# Shaping a nanobody against a FeoA family protein

The target is a FeoA family protein from Sediminispirochaeta. Structures and outcomes here are all computed, and none has been checked by experiment.

Target sequence: MGQLKEFRAGDNGTVIGFAPGSAQWKSRLLAMGMTVGTAFQVERVAPLGDPVEIMVRGSRITLRKGEAEALLVERRVS

Starting nanobody: QVQLVESGGGLVQAGDSLRLSCAASGLTSSIKNMGWFRQAPGREREFVASINWSGATVYGTDSVKGRFAISRDNAKNTMYLQMNSLKPEDTAVYYCAALVRSGYNYYDLYWGQGTQVTVSS

In silico complex, binder last:
């Protein structure tokens, strides 16, 4: 379990949940299609974890600090 | 700015179908994703489904996925939610949402005013 800023380019992950108290960020993430169980690959992480660029279902998504901190993830093989 | 107007809600009986529409207007070229949320009285707003520009879809739960279908007509800037096999627990205000690019690396979520769906047993 962790946050996206701990990932490196090329790392694969799975969405496992959303941080407490992040309802507005959660709605944005859900509208982006970031549901629990969603697989993604990190393409870039900026030095302070903002922005984080990920690939989801063939589309690139840029997450800013609030969105990245609201997303709970785990590493996924392949 | 983007404006969203939902339609198609109403009172139906368990087992019925409804089709919701969401028409988008304004700066619609900035819309990245659209989706449906719902809120029953006394409950938090719940994610139902979303669809991106290319038509890729995501659903909130397995029970919704098996009964609801989200779709999008980019030429009309309109999103739809086909709701089949409706149950009393589907009773809620259904909100259209649009994820809109609003600046450098920012997305804002715009909301419609909602359409009531009531499913009686």
């Amino acid at each position: 379990m962790g946050q996206l800023k701990e990932f490196r380019a090329g790392d694969n992950g799975t969405v496992i949940g959303f941080a407490p108290g992040s309802a507005q960020w959660k709605s944005r993430l859900l509208a982006m299609g970031m549901t629990v169980g969603t697989a993604f690959q990190v393409e870039r992480v900026a030095p302070l974890g903002d922005p984080v660029e990920i690939m989801v279902r063939g589309s690139r998504i840029t997450l800013r600090k609030g969105e990245a901190e609201a997303l709970l993830v785990e590493r996924r093989v392949s | 700015q983007v404006q969203l107007v939902e339609s198609g809600g109403g009172l139906v009986q368990a087992g019925d179908s409804l089709r919701l529409s969401c028409a988008a207007s304004g700066l619609t070229s900035s819309i990245k994703n659209m989706g449906w949320f719902r809120q029953a009285p006394g409950r938090e707003r719940e994610f139902v489904a979303s669809i991106n520009w290319s038509g890729a879809t995501v659903y909130g739960t397995d029970s919704v996925k098996g009964r609801f279908a989200i779709s999008r007509d980019n030429a009309k800037n309109t999103m739809y939610l086909q709701m089949n096999s409706l149950k009393p627990e589907d009773t809620a205000v259904y909100y259209c949402a649009a994820l809109v690019r609003s600046g450098y690396n920012y997305y804002d979520l715009y909301w419609g005013q909602g359409t009531q769906v009531t499913v009686s047993s």

Numbering runs sequentially along each chain, not by an antibody scheme. The starting design sits against the target's helix around Ser27 to Met32. Binder framework residues Phe37, Phe47 and Trp111 cover target Ser27, Leu30 and Thr35, while CDR1 and CDR2 meet target Ala31. CDR3 forms a salt bridge from Asp108 to target Arg28 and reaches target Thr62 on a strand.

Each variant is built on the running best, initially this design. Replaced residues always belong to the binder.

## 1. Lys32 to Trp, Asn33 to Met, Tyr106 to Asp

In CDR1, Lys32 grazes target Arg60, and Asn33 hydrogen-bonds to the backbone of target Ala31. Tyr106 in CDR3 brushes target Arg64. These replacements may render the binder far less potent than the running best.

No reliable pose emerges. Methionine cannot reproduce asparagine's hydrogen bond, which may matter, but any of the replacements could be responsible.

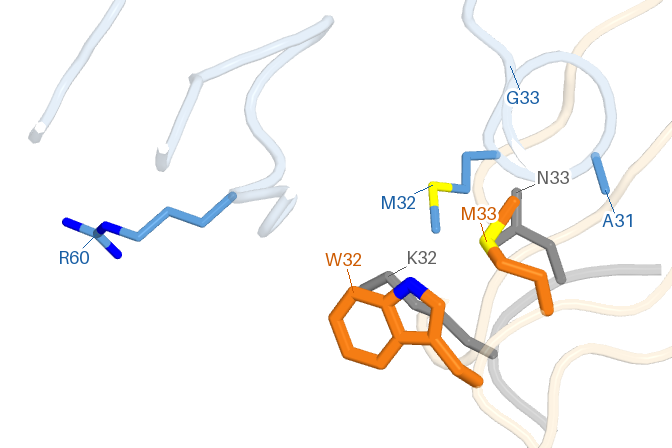
Asn33 to Met and Lys32 to Trp near target Ala31, Met32 and Arg60, with old side chains gray, new ones orange and target residues blue. Each close-up shows one of several predicted models, with close polar atoms joined by dashes; only those that persist from model to model count as bonds in the text.

## 2. Ser50 to Tyr, Leu109 to Arg

Ser50 in CDR2 rests on target Ala31, and Leu109 in CDR3 on target Ser27 and Arg28. With both replacements in place, the target is predicted to be engaged far worse than by the running best.

The binder cannot be placed with confidence. Tyrosine may crowd the helix, and arginine would bring positive charge beside target Arg28.

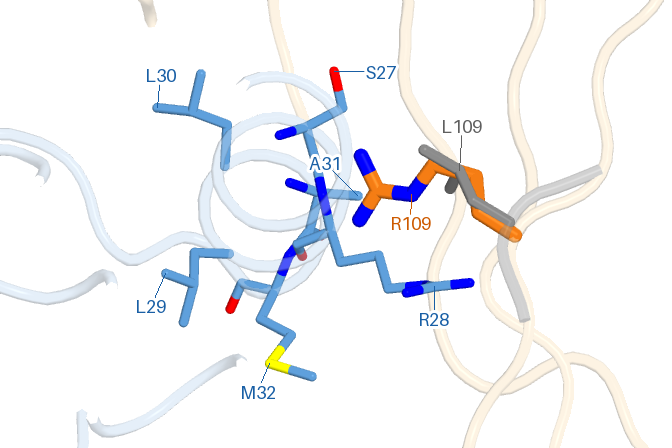
Leu109 to Arg, overlaid on the earlier pose, near target Ser27 and Arg28.

## 3. Asn33 to Lys

Asn33 lies against target Ala31 and bonds to its backbone. Predicted binding after this replacement is much weaker.

The pose becomes uncertain, and here a single replacement is responsible. Lysine probably loses the short-range hydrogen bond while pushing a charge toward a largely nonpolar patch.

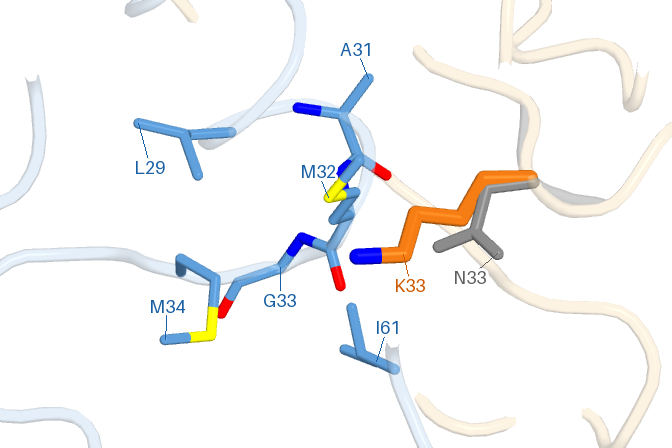
Asn33 to Lys, overlaid on the earlier pose, near target Ala31, Met32 and Ile61.

## 4. Asn52 to Ser, Asn105 to Tyr, Tyr107 to Phe

Asn52 in CDR2 skims target Ser59. In CDR3, Asn105 touches target Thr62, and the backbone of Tyr107 bonds to target Arg28. These replacements may leave the binder about as potent as the running best, which stays.

Ser52 makes no lasting contact, Tyr105 spreads across target Pro51, Thr62 and Arg64, and Phe107 keeps the backbone bond, which needs no hydroxyl. Small gains and losses may cancel.

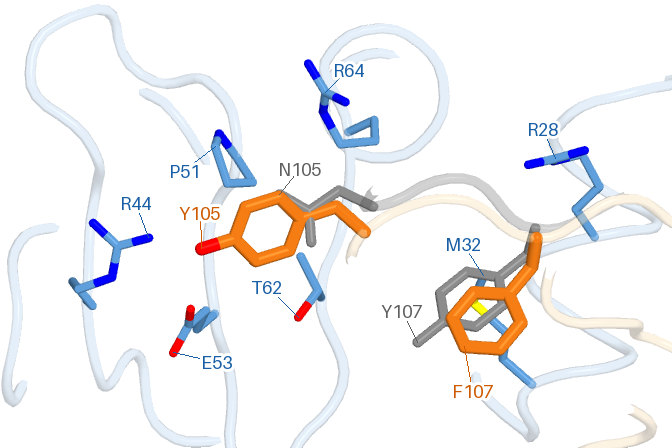
Asn105 to Tyr and Tyr107 to Phe near target Arg28, Pro51, Thr62 and Arg64.

## 5. Asn105 to Ala

Asn105 contacts only target Thr62. With alanine in place, the target is predicted to be engaged better, and this variant becomes the running best.

Ala105 nestles against target Pro51, Thr62 and Arg64. Binder Tyr104 gains hydrogen bonds to target Arg44 and Glu53, and binder Val58 reaches target Arg57, although binder Asn33 loses its packing on target Ala31. Tyrosine covered the same patch with no net gain, so the benefit may come from how CDR3 settles around a small side chain.

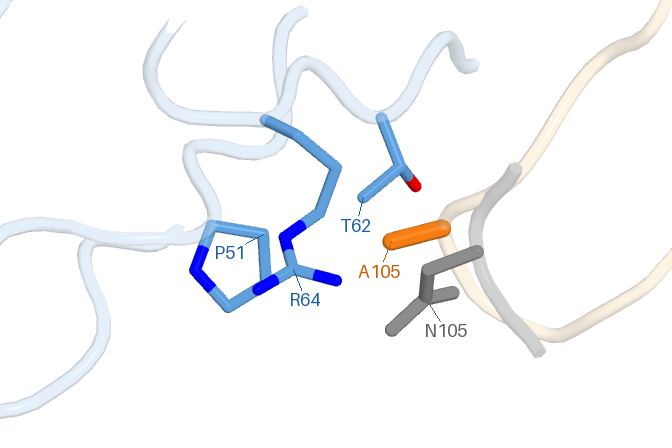
Asn105 to Ala beside target Pro51, Thr62 and Arg64.

## 6. Tyr59 to Arg, Tyr107 to Phe

Tyr59 in CDR2 grazes target Thr35. Tyr107, besides bonding to target Arg28, now lies on target Met32 and hydrogen-bonds to the backbone of target Thr62. Predicted binding after these replacements is much weaker.

No dependable pose is found. Phe107 was tolerated in variant 4, but the hydroxyl may matter now that it reaches the strand. Arg59 could equally be unwelcome near an arginine-rich surface.

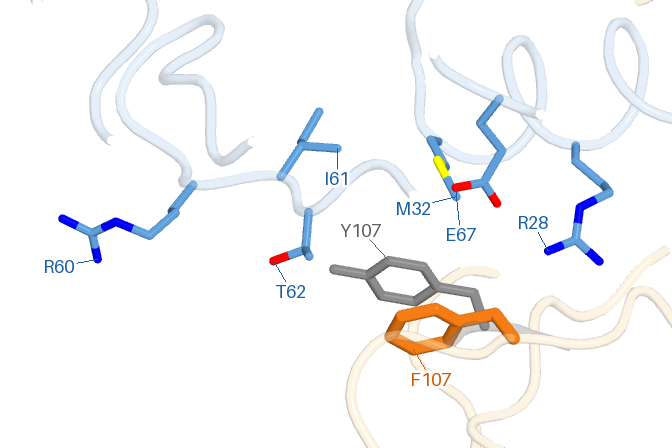
Tyr107 to Phe near target Arg28, Met32 and Thr62.

## 7. Tyr106 to Phe, Tyr107 to Phe, Leu109 to Trp

Tyr106 hydrogen-bonds to target Arg64, Tyr107 links the target's helix and strand, and Leu109 rests on target Ser27. These replacements may make the binder far less potent than the running best.

The complex has no trustworthy arrangement. Losing the hydroxyls, adding bulk against the helix, or both could explain it.

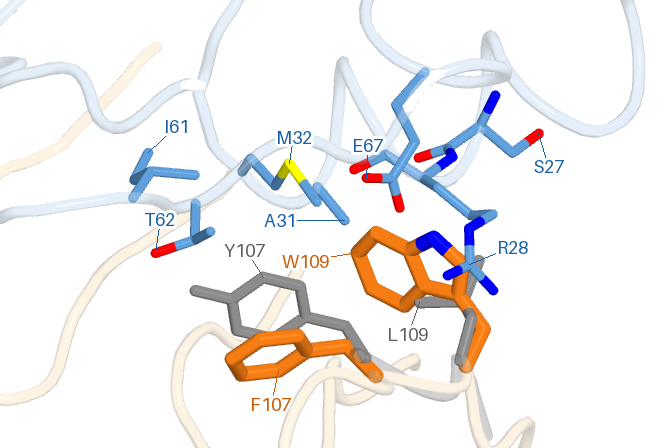
Tyr107 to Phe and Leu109 to Trp, overlaid on the earlier pose, near target Ser27, Met32 and Thr62.

## 8. Leu99 to Ile, Ala105 to Met, Leu109 to Asn

In CDR3, Leu99 touches target Met32, Ala105 meets target Pro51, Thr62 and Arg64, and Leu109 touches target Ser27. With these replacements, the target is predicted to be engaged far worse.

The binder finds no convincing position. Changing both leucines may spoil the nonpolar fit to the helix, though Met105 could contribute.

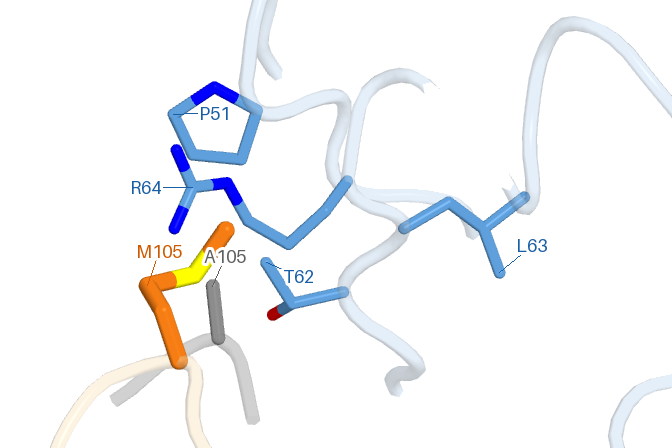
Ala105 to Met, overlaid on the earlier pose, near target Pro51, Thr62 and Arg64.

## 9. Ser50 to Gly, Val58 to Ile, Tyr106 to Trp

Ser50 contacts target Ala31, Val58 in CDR2 contacts target Thr35 and Arg57, and Tyr106 bonds to target Arg64. Predicted binding after these replacements is weaker.

Ile58 adds contact with target Gly33, but Gly50 loses touch with the helix. Trp106 only brushes target Arg64, and binder Ala105 loses that contact. The losses seem to outweigh the extra packing.

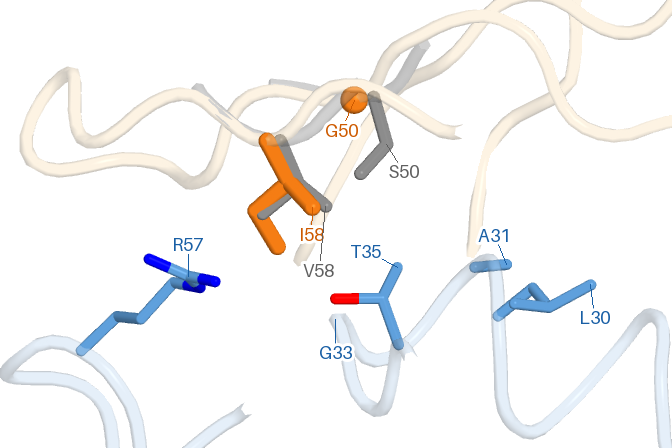
Val58 to Ile and Ser50 to Gly near target Ala31, Gly33, Thr35 and Arg57.

## 10. Ser50 to Trp, Ala56 to Trp, Tyr106 to Phe

Ser50 sits on target Ala31, Ala56 in CDR2 on target Arg57, and Tyr106 bonds to target Arg64. These replacements may render the binder far less potent than the running best.

No pose is well supported. The tryptophans probably overfill spaces suited to small residues, and phenylalanine cannot keep the hydroxyl's bond.

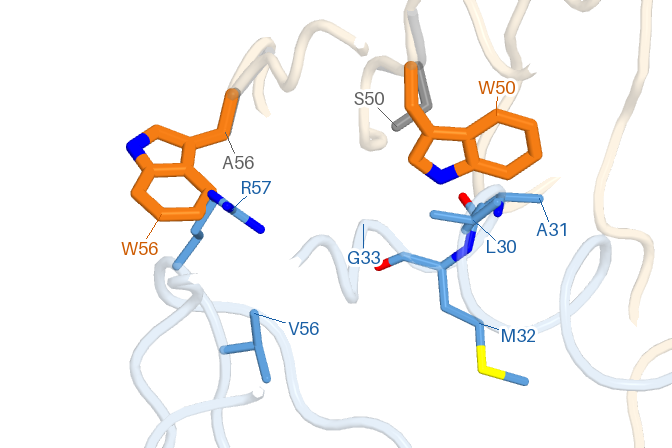
Ser50 to Trp and Ala56 to Trp, overlaid on the earlier pose, near target Ala31 and Arg57.

## 11. Asn33 to Trp, Ala105 to Gln

Asn33 now bonds to the backbone at target Ala31 and Met32, while Ala105 lies against target Pro51, Thr62 and Arg64. With both replacements, the target is predicted to be engaged about as well as by the running best, which stays.

Trp33 covers target Ala31, Met32, Ser59 and Ile61, and Gln105 hydrogen-bonds to target Thr62 through both backbone and side chain. However, binder Lys32, Tyr104 and Tyr106 lose bonds to target Arg60, Arg44 and Arg64, respectively. This looks like an even trade, and it suggests that size alone did not undo Lys33.

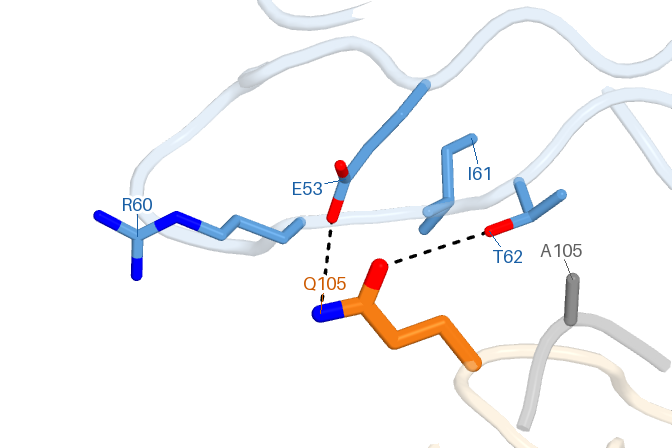
Ala105 to Gln, with the old binder overlaid on the new pose, near target Arg60, Ile61 and Thr62.

## 12. Ser50 to Glu, Tyr107 to Arg, Leu109 to Val

Ser50 touches target Ala31, Tyr107 spans target Arg28, Met32 and Thr62, and Leu109 touches target Ser27. Predicted binding after these replacements is much weaker.

The placement is unreliable. Glu50 may bury a charge, Arg107 may repel target Arg28, and valine has less reach than leucine.

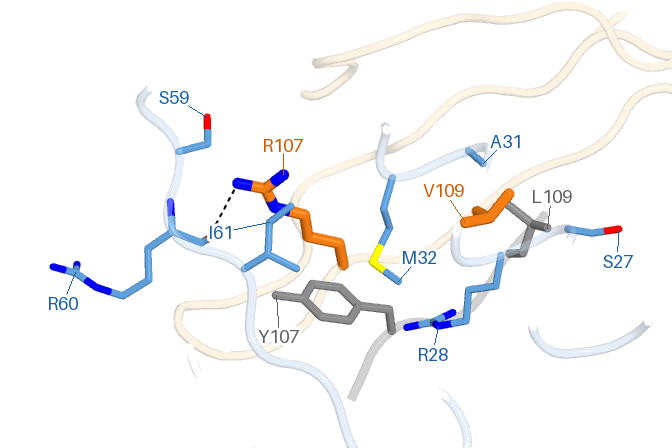
Tyr107 to Arg and Leu109 to Val near target Ser27, Arg28 and Met32.

## 13. Ala105 to Gln, Leu109 to Lys

Ala105 sits by target Pro51, Thr62 and Arg64, and Leu109 by target Ser27. These replacements may make the binder less potent than the running best.

The binder docks differently. Gln105 meets target Phe18, Lys26 and Val36, and Lys109 forms a salt bridge with target Glu6. Since Gln105 was tolerated in variant 11, lysine is the likelier cause, though it is not tested alone.

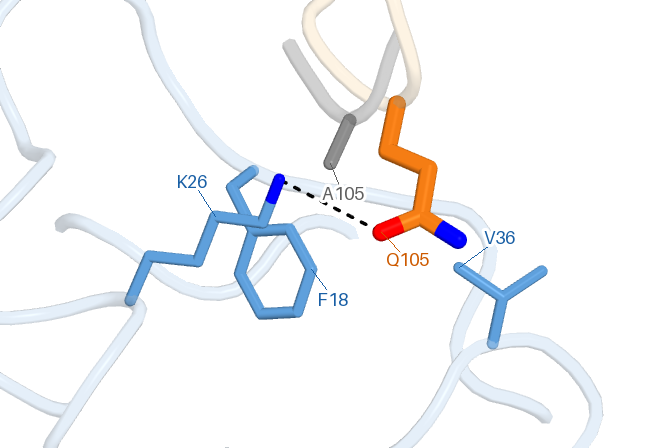
Ala105 to Gln, with the old binder overlaid on the new pose, near target Phe18, Lys26 and Val36.

## 14. Ser54 to Asn, Gly103 to Ser

Neither Ser54 in CDR2 nor Gly103 in CDR3 makes lasting contact with the target. With both replacements, the target is predicted to be engaged better, giving a new running best.

Asn54 hydrogen-bonds to the backbone of target Gly58, and binder Asn52 gains a bond to the backbone of target Arg57. Amides suit such exposed loop backbone and plausibly explain the gain. Ser103 stays out of contact but could influence CDR3's shape.

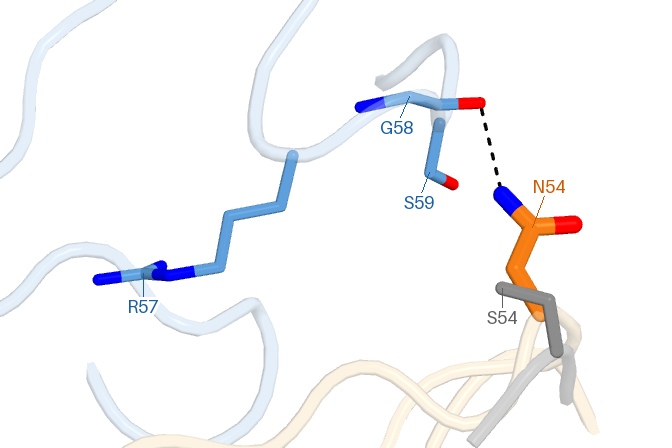
Ser54 to Asn beside target Arg57, Gly58 and Ser59.

## 15. Ser102 to Arg, Ala105 to Pro, Tyr106 to Asp

In CDR3, Ser102 has no regular contact, Ala105 touches target Pro51 and Arg64, and Tyr106 lies against and bonds to target Arg64. Predicted binding after these replacements is stronger, and this becomes the running best.

Pro105 packs against target Pro51, Thr62 and Arg64, and its backbone bonds to Thr62. Asp106 forms a salt bridge with target Arg64, binder Tyr104 gains contact with target Pro51, and Arg102 remains clear. A stiffer loop and complementary charge may both help. Asp106 also appeared in variant 1, where its companions may have masked any benefit.

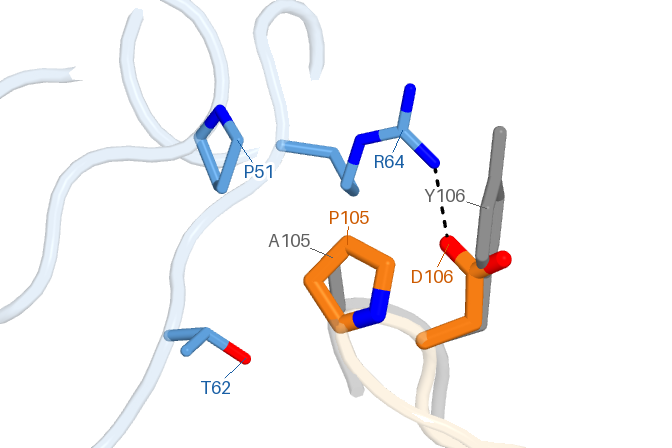
Ala105 to Pro and Tyr106 to Asp beside target Pro51, Thr62 and Arg64.

## 16. Asn33 to Arg, Pro105 to Leu, Leu109 to Ile

Asn33 bonds to the backbone at target Ala31 and Met32, Pro105 fits against target Pro51, Thr62 and Arg64, and Leu109 touches target Ser27. These replacements may render the binder far less potent than the running best.

No credible pose remains. Arg33 recalls the positive charge of Lys33, though the other replacements may share responsibility.

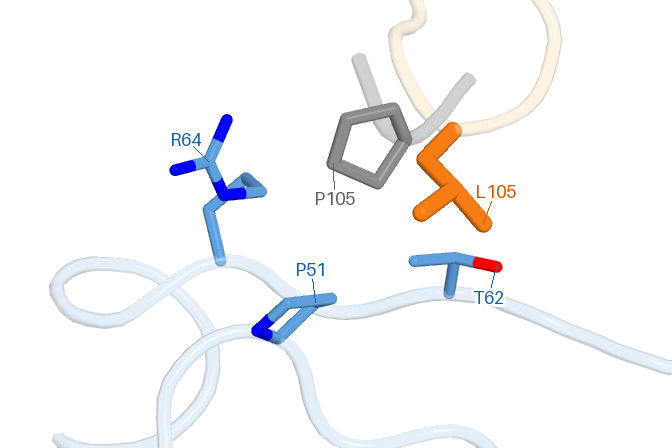
Pro105 to Leu near target Pro51, Thr62 and Arg64.

## What this target wants

Variant 15 is the best overall, with a confidently modelled interface and far better predicted binding than the start. It carries Asn54, Arg102, Ser103, Pro105 and Asp106.

Final sequence: QVQLVESGGGLVQAGDSLRLSCAASGLTSSIKNMGWFRQAPGREREFVASINWNGATVYGTDSVKGRFAISRDNAKNTMYLQMNSLKPEDTAVYYCAALVRRSYPDYDLYWGQGTQVTVSS

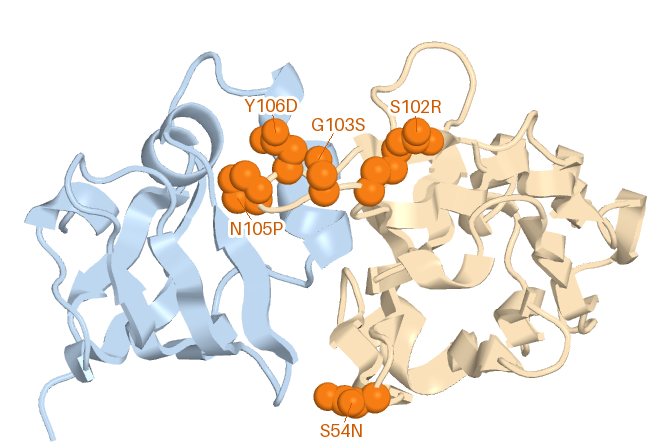
The final complex, with the target pale blue, the binder pale orange and side chains that differ from the start as orange spheres.

Against the target's helix, the predictions favor nonpolar cover from binder Phe37, Phe47, Leu99, Leu109 and Trp111, a small Ser50, and Asn33 bonding to the backbone. Along the target's Arg57 to Ser59 stretch, they favor hydrogen bonds from binder Asn52, Trp53 and Asn54.

In CDR3, they favor Tyr104 reaching target Arg44 and Glu53, a compact alanine or proline at 105, an acidic Asp106 facing target Arg64, and Tyr107 joining helix to strand.

They argue against positive charge at binder position 33. Every variant that changes Ser50 or Leu109 is also predicted to bind worse, although neither is changed alone, so both are best kept.